Engineer: The site offers exposed aromatic rings with acidic and basic side chains close by, so a binder has to cover greasy surface while accommodating both kinds of charge. It belongs to a Listeria methylated-DNA--[protein]-cysteine S-methyltransferase, and our design is a 65-residue minibinder.

The target sequence is: MIYDLVEEVGLYVAKTSRGVCYIGNNFDDLAAFSKKKFGGEEFRRSAEFERESADLKAYFNGKKVAFDWSFDLATSDFTARVFQVLRTIPYGQTATYSEIAEKMGNKKAVRAVGRAIGSNPVLIAIPCHRVIGKSGKLTGYRDGLALKEKLLHIENA

The starting binder is: SEREKRELIRTLKRVYKSDLEYRLKRVREEARRNGSGNVEEQLAAVRREIRVRLAASIERVRASQ

In silico complex, binder last:
Amino acid sequence: MIYDLVEEVGLYVAKTSRGVCYIGNNFDDLAAFSKKKFGGEEFRRSAEFERESADLKAYFNGKKVAFDWSFDLATSDFTARVFQVLRTIPYGQTATYSEIAEKMGNKKAVRAVGRAIGSNPVLIAIPCHRVIGKSGKLTGYRDGLALKEKLLHIENA
Amino acid sequence: SEREKRELIRTLKRVYKSDLEYRLKRVREEARRNGSGNVEEQLAAVRREIRVRLAASIERVRASQ
């Protein structure tokens, strides 16, 4: 597993030979992720992130970026399907947790959907920031509500 | 658990060492290209930054519940 810091946007990005596996704003959390999810695999900093860095910079500049990267996600089938549904939420739009559960075909799965969304290791490119509470409130985000607010503002500008 | 804390601290030490090695390499490469006269001060500053950050990270793990 390799990683780099995209300094202009304050985000760590990590990938394996299979694809991007992590985006976040906290180095210690990335270090813990590398131990927990990929144990034993070498973890080093590398500059081999030209595409990912350029895409993230363009996104933070207000451009609509598709993030058509390869991903290496070690998730359950249920969580993988939740992430597929998240990626259908268009840039600049939002959905409620209940709406995601409905798209999963199970209105009763709202809590499980919430847990899956909270487990998203690749922020932004898997757009969990586009999921909000029923009242329009921001109820949580892995790397802090300030980042979630910023991402929503970028997309609504 | 205390075992999980010790393992996380070992991981943090390994990861910060790798980040340090990368950053020192980049400082030296840039100084070689640009002929900088302050390379030893830049290297010392990077080492100091990483030492301070790692110590703070370890303390946060030790203080966590």

How do they meet?

Analyst: Every structure and outcome here is computed, and none is measured. The binder's first helix does most of the touching. Its Val15 rests against target Phe27 and Phe43, its Tyr16 meets target Phe27 and Asp28, and its Asp19 reaches target Tyr3, Phe27 and Arg45. From the second helix, Ser57 and Arg60 also engage target Asp28. This design is our initial baseline.

Engineer: What happens to the binder with valine in place of Leu12 and glutamate in place of Arg23?

Analyst: The pair is expected to hurt badly. Leu12 lies against target Asp28, and Arg23 sits near the similarly charged target Arg45. Glutamate looks complementary there, but the mutant has no reliable docked position, and the two substitutions can't be separated.

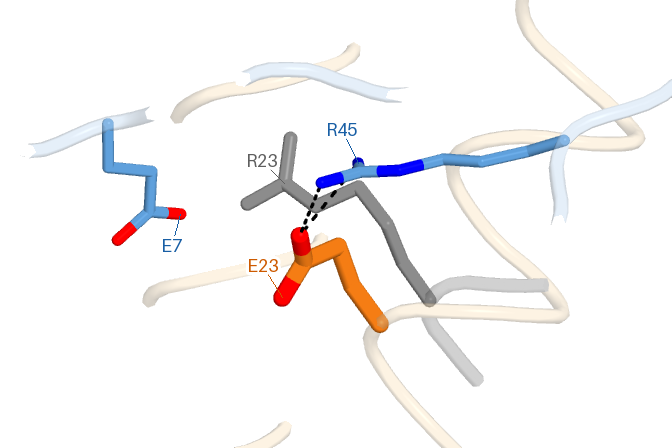
Glutamate in place of Arg23 near target Glu7 and Arg45, with the old side chain gray, the new one orange and target residues blue. Only one of the repeated predictions is pictured each time, with dashes for its possible hydrogen bonds; some don't hold up in repeat predictions, and the text doesn't count them.

Engineer: And isoleucine in place of Val15, with leucine in place of Arg53?

Analyst: The predicted effect is strongly negative. Val15 fits against target Phe27 and Phe43, while Arg53, on the second helix, only grazes target Tyr12 and Phe27. Isoleucine might crowd the rings, but with two changes and no dependable complex, that is a guess.

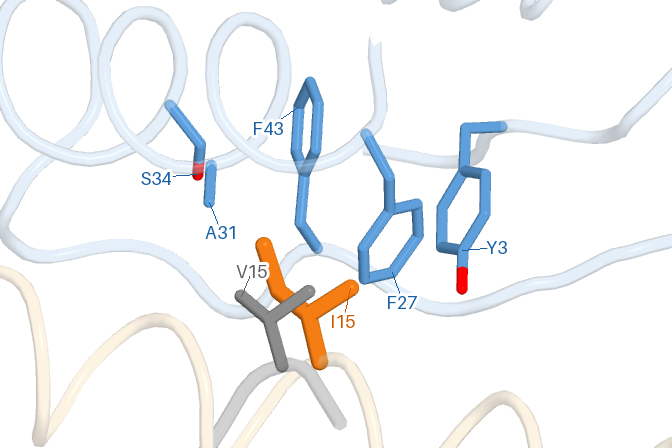
Isoleucine in place of Val15, with target Phe27, Ala31 and Phe43.

Engineer: How about tryptophan in place of Tyr16?

Analyst: It is expected to hurt greatly. Tyrosine both covers target Phe27 and hydrogen-bonds to target Asp28. Tryptophan is larger and holds its donor elsewhere, so it plausibly can't do both jobs, and no convincing arrangement emerges.

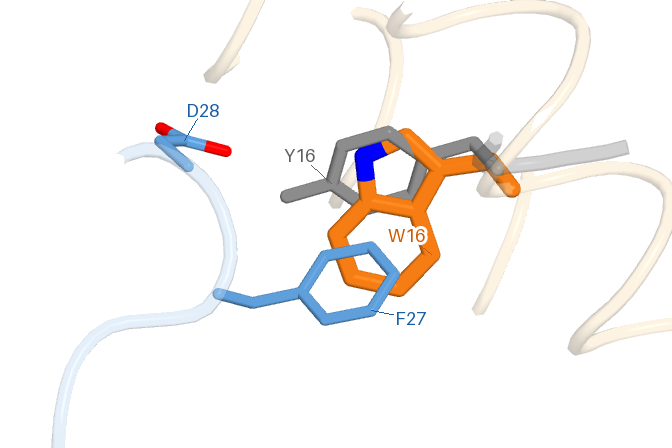
Tryptophan in place of Tyr16, beside target Phe27 and Asp28.

Engineer: What does arginine in place of Asp19 do?

Analyst: Its predicted effect is sharply negative. Aspartate hydrogen-bonds to target Tyr3, touches Phe27 and forms a salt bridge with Arg45. Arginine would bring a long, positive side chain toward that same positive partner, a likely reason the mutant finds no secure placement.

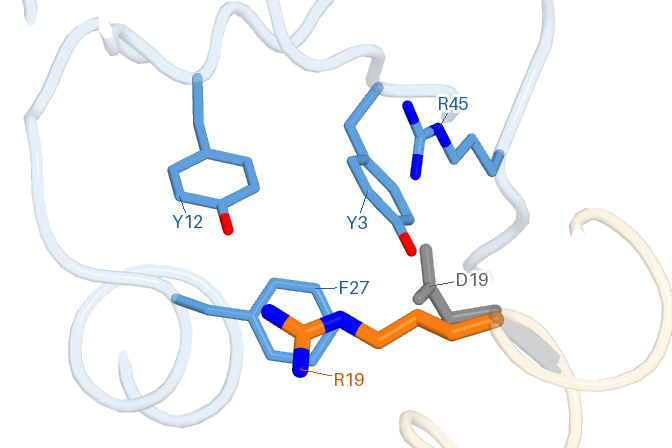
Arginine in place of Asp19, overlaid on the baseline pose, with target Tyr3, Phe27 and Arg45.

Engineer: Suppose we put phenylalanine in place of Thr11.

Analyst: The predicted effect is about neutral. Threonine touches target Lys35, and the ring extends that to Ala31 and Gly40. However, binder Glu7 loses its salt bridge to target Lys35, and binder Leu8 and Leu12 leave target Ala32 and Asp28. Gains and losses seem to cancel, so the baseline stands.

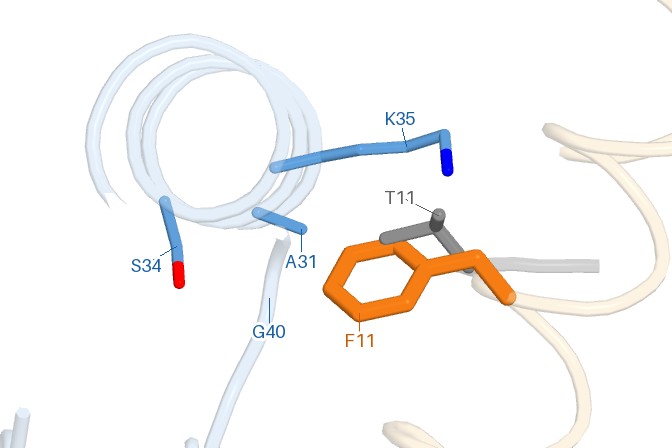
Phenylalanine in place of Thr11, with target Ala31, Lys35 and Gly40.

Engineer: What about glutamine in place of Tyr16?

Analyst: That is expected to hurt severely, leaving no trustworthy complex. Glutamine can donate a hydrogen bond, but has no ring to lay against target Phe27. Together with the tryptophan mutant, this suggests that tyrosine's particular shape and hydroxyl placement matter.

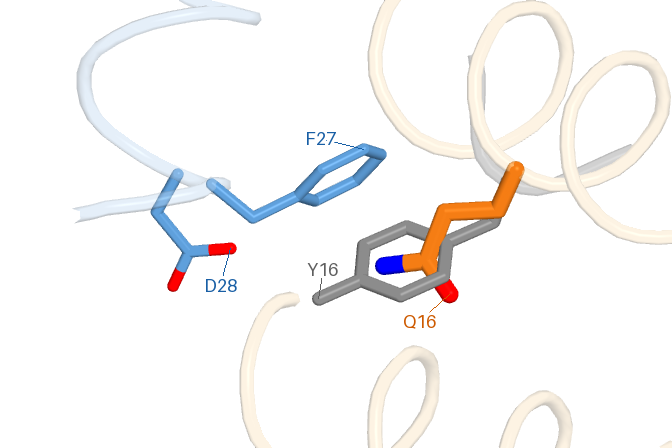
Glutamine in place of Tyr16, next to target Phe27 and Asp28.

Engineer: Take glutamine in place of Thr11 and asparagine in place of Ser57.

Analyst: Together they are expected to hurt a great deal. Thr11 leans on target Lys35, and Ser57 hydrogen-bonds to target Asp28. Both replacements are longer and could disturb those close fits, but the docking is too uncertain to show either at fault.

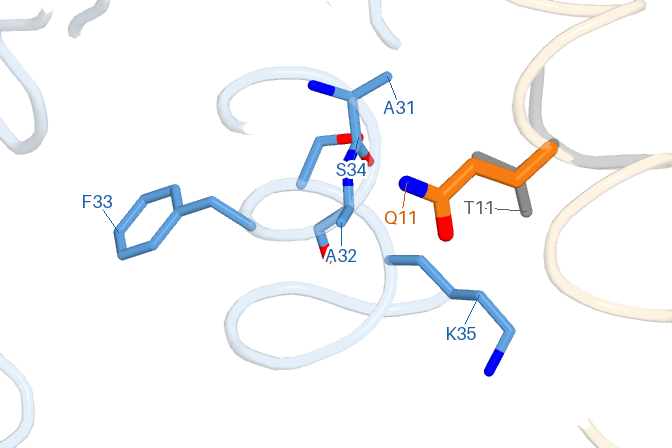
Glutamine in place of Thr11, overlaid on the baseline pose, with target Ala31, Ala32 and Lys35.

Engineer: And methionine in place of Glu7, plus isoleucine in place of Leu12?

Analyst: The predicted effect is heavily negative. Methionine still touches target Lys35 but can't form the salt bridge. Isoleucine gives up leucine's contact with target Asp28 and just brushes Ala31. Binder Ser18 gains a hydrogen bond to the backbone of target Arg45, apparently too little compensation.

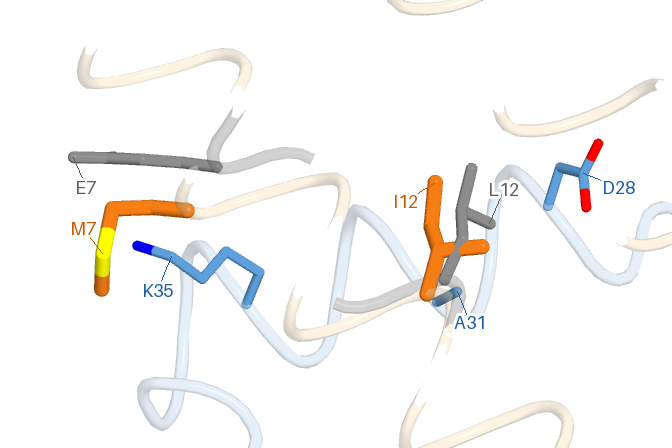
Methionine in place of Glu7 and isoleucine in place of Leu12, with target Asp28, Ala31 and Lys35.

Engineer: How does leucine in place of Thr11 fare with glutamate in place of Asp19?

Analyst: This pair is expected to help, and both carry into a new baseline. Leucine adds target Ala31 and Gly40 to the Lys35 contact. Glutamate keeps the bonds to target Tyr3 and Arg45, though not the Phe27 contact. Binder Arg23 is no longer close to target Arg45, while binder Leu8 and Tyr22 lose target Ala32 and Ser46. Glutamate's longer reach may suit the spacing, but neither substitution is isolated.

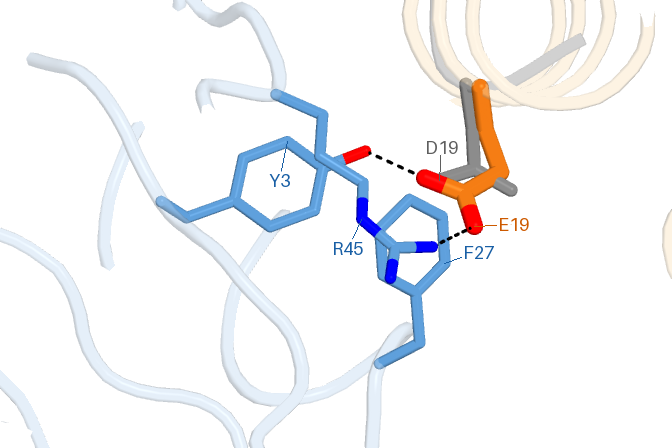
Glutamate in place of Asp19, with target Tyr3, Phe27 and Arg45.

Engineer: From there, what about alanine in place of Val15 and lysine in place of Arg60?

Analyst: The predicted effect is positive, so both join the baseline. Alanine still touches target Phe27 and Phe43, whereas lysine drops the salt bridge to Asp28 and has no stable partner. Binder Arg14 loses a hydrogen bond to the backbone of target Gly40, and binder Arg23 is near target Arg45 again. These contacts don't explain the gain, although a smaller residue might let the helix settle closer.

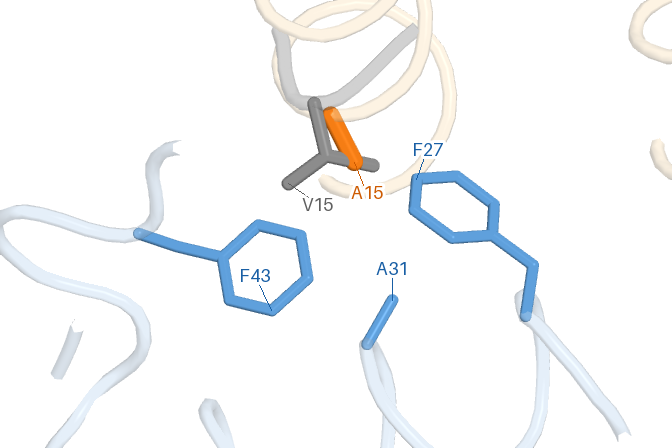
Alanine in place of Val15, with target Phe27, Ala31 and Phe43.

Engineer: What if threonine goes back in place of Leu11?

Analyst: It is expected to help, and the baseline takes it. Both residues touch target Ala31 and Lys35, so the contacts offer no clear reason. A small polar side chain may suit this edge beside a lysine. It also hints that glutamate drove the earlier paired gain, though the background has since changed.

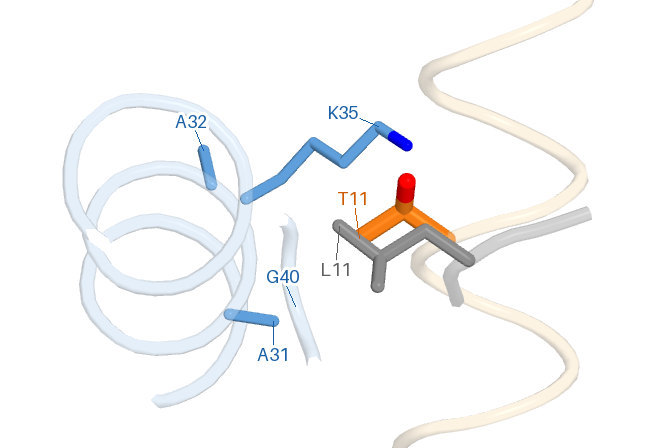
Threonine in place of Leu11, with target Ala31, Lys35 and Gly40.

Engineer: Consider tryptophan in place of Leu8 with threonine in place of Tyr16.

Analyst: The predicted effect is very negative, with no credible bound arrangement. Leu8 only skims target Ala32, but Tyr16 lies against target Phe27 and Asp28 and hydrogen-bonds to the latter. Threonine is probably too short for that, although the bulky tryptophan may contribute.

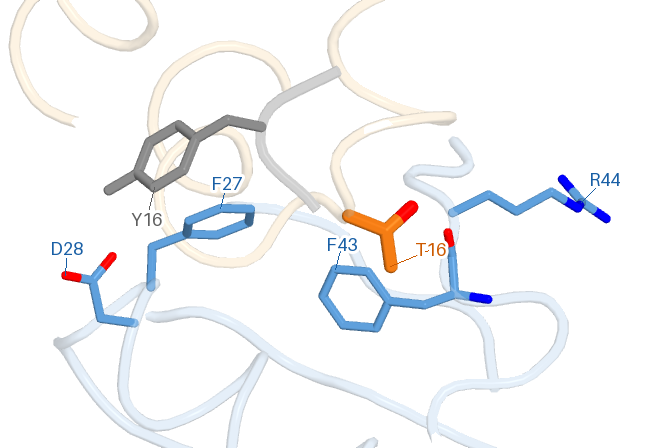
Threonine in place of Tyr16, overlaid on the baseline pose, with target Phe27 and Asp28.

Engineer: And phenylalanine in place of Leu12, with leucine in place of Glu19?

Analyst: Little change is expected, and the baseline stays. Phenylalanine keeps target Asp28 and adds Ala31. Leucine touches target Phe27, as glutamate does in this baseline, but forfeits the bonds to Tyr3 and Arg45. Binder Tyr22 also loses target Ser46. Nonpolar contact may offset the losses, so the salt bridge appears dispensable in this combination.

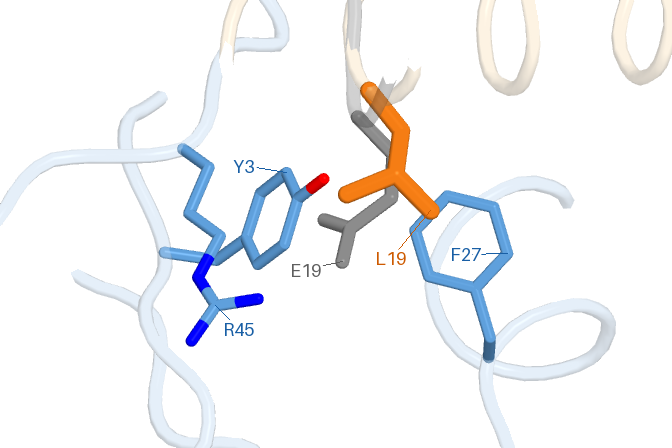
Leucine in place of Glu19, with target Tyr3, Phe27 and Arg45.

Engineer: What comes of arginine in place of Leu12 and leucine in place of Tyr22?

Analyst: They are expected to hurt considerably. Leu12 contacts target Asp28, and Tyr22 lies across target Arg45 and Ser46. Arginine could in principle pair with the aspartate, but no well-defined complex appears. Losing either the leucine's fit or the tyrosine's broad face could be responsible.

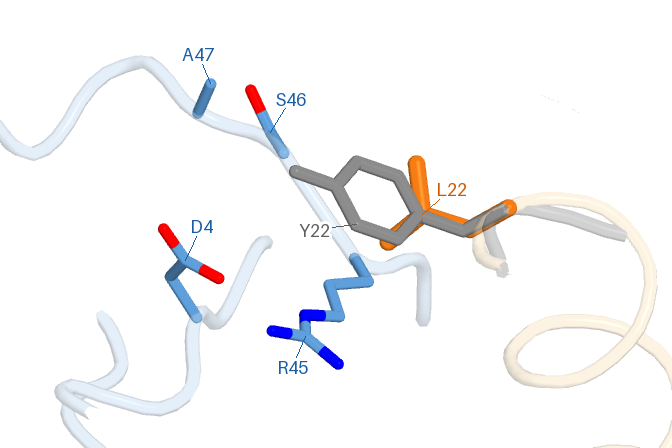
Leucine in place of Tyr22, overlaid on the baseline pose, with target Arg45, Ser46 and Ala47.

Engineer: How about arginine in place of Glu19 and leucine in place of Arg53?

Analyst: The predicted effect is strongly negative, and the binder's placement becomes unreliable. Arg53 has only glancing contact, while Glu19 bonds to target Tyr3 and Arg45. Repulsion from Arg45 would fit the earlier arginine mutant, though leucine at 53 may add to the damage.

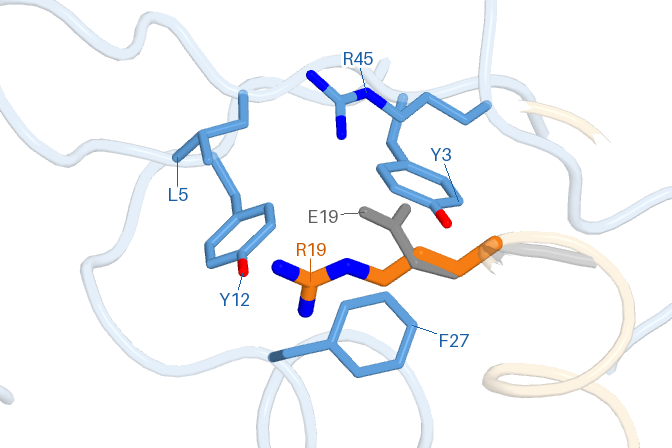
Arginine in place of Glu19, overlaid on the baseline pose, with target Tyr3, Phe27 and Arg45.

Engineer: What does glutamine in place of Glu19 do alone?

Analyst: It is expected to hurt. Glutamate's hydrogen bond and salt bridge give way to faint contact with target Tyr3, Phe27 and Arg45, and binder Ser18 loses its hydrogen bond to the backbone of target Phe43. Glutamine is similar in size, so charge seems to matter, and it may lack leucine's nonpolar compensation.

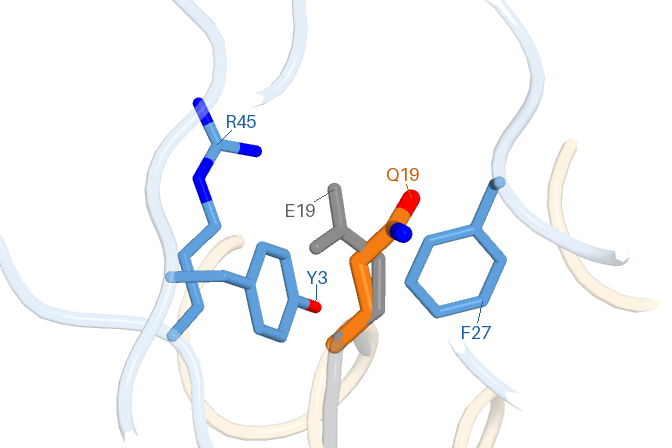
Glutamine in place of Glu19, with target Tyr3, Phe27 and Arg45.

Engineer: And leucine in place of Tyr16 alongside glutamine in place of Glu19?

Analyst: The predicted effect is negative and large, beyond that of glutamine alone. No dependable complex remains. Leucine has neither a ring for target Phe27 nor a hydroxyl for Asp28, which probably compounds the weakened hold on Tyr3 and Arg45.

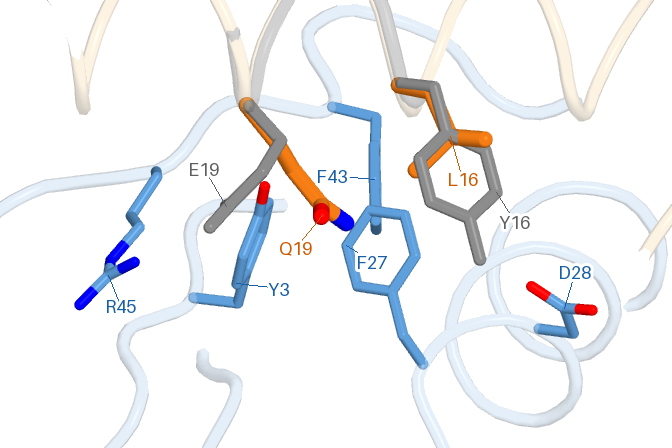
Glutamine in place of Glu19 and leucine in place of Tyr16, overlaid on the baseline pose, with target Tyr3, Phe27, Asp28 and Arg45.

Engineer: What about tyrosine in place of Ser18 with isoleucine in place of Arg53?

Analyst: This mutant is expected to hurt the fit. Tyrosine rests on target Phe43 but gives up serine's hydrogen bond to that residue's backbone. Isoleucine loses arginine's light touch on target Tyr12 and Phe27, and binder Tyr22 leaves target Ser46. The lost hydrogen bond is a plausible cause, though not an isolated one.

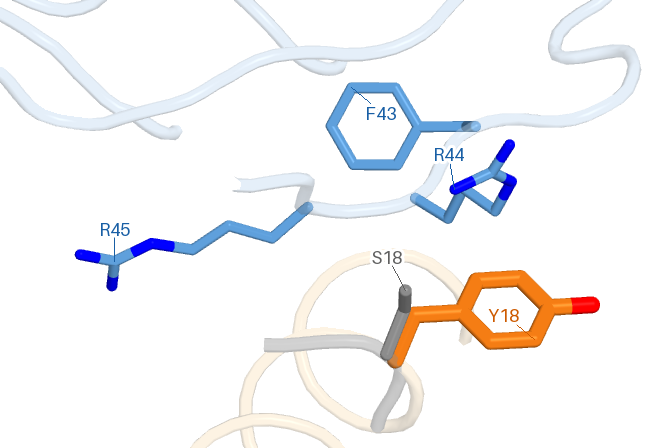
Tyrosine in place of Ser18, with target Phe43, Arg44 and Arg45.

Engineer: Which design comes out best overall?

Analyst: The baseline with alanine in place of Val15, glutamate in place of Asp19 and lysine in place of Arg60, with Thr11 restored. It is predicted to bind far better than the start, and its interface is modelled with confidence.

Its sequence is: SEREKRELIRTLKRAYKSELEYRLKRVREEARRNGSGNVEEQLAAVRREIRVRLAASIEKVRASQ

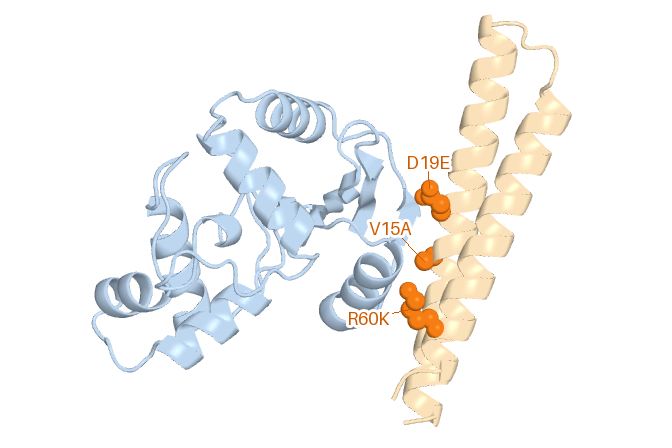
The final complex, with the target pale blue, the binder pale orange and side chains that differ from the start as orange spheres.

Engineer: So what does this target want from a binder?

Analyst: The predictions favor a helix with tyrosine at 16, covering target Phe27 and hydrogen-bonding to Asp28, and glutamate at 19, reaching target Tyr3 and Arg45. They favor threonine over leucine at 11, beside target Ala31 and Lys35. Alanine at 15 fits against target Phe27 and Phe43, though its benefit is inseparable from that of lysine at 60.

On evidence from paired substitutions, they also favor keeping binder Leu12 and Ser57 at target Asp28, binder Ser18 at the backbone of target Phe43, and binder Tyr22 over target Arg45 and Ser46. They argue against replacing Tyr16, against arginine or glutamine at 19, and against assuming that more bulk or more contact means a better binder.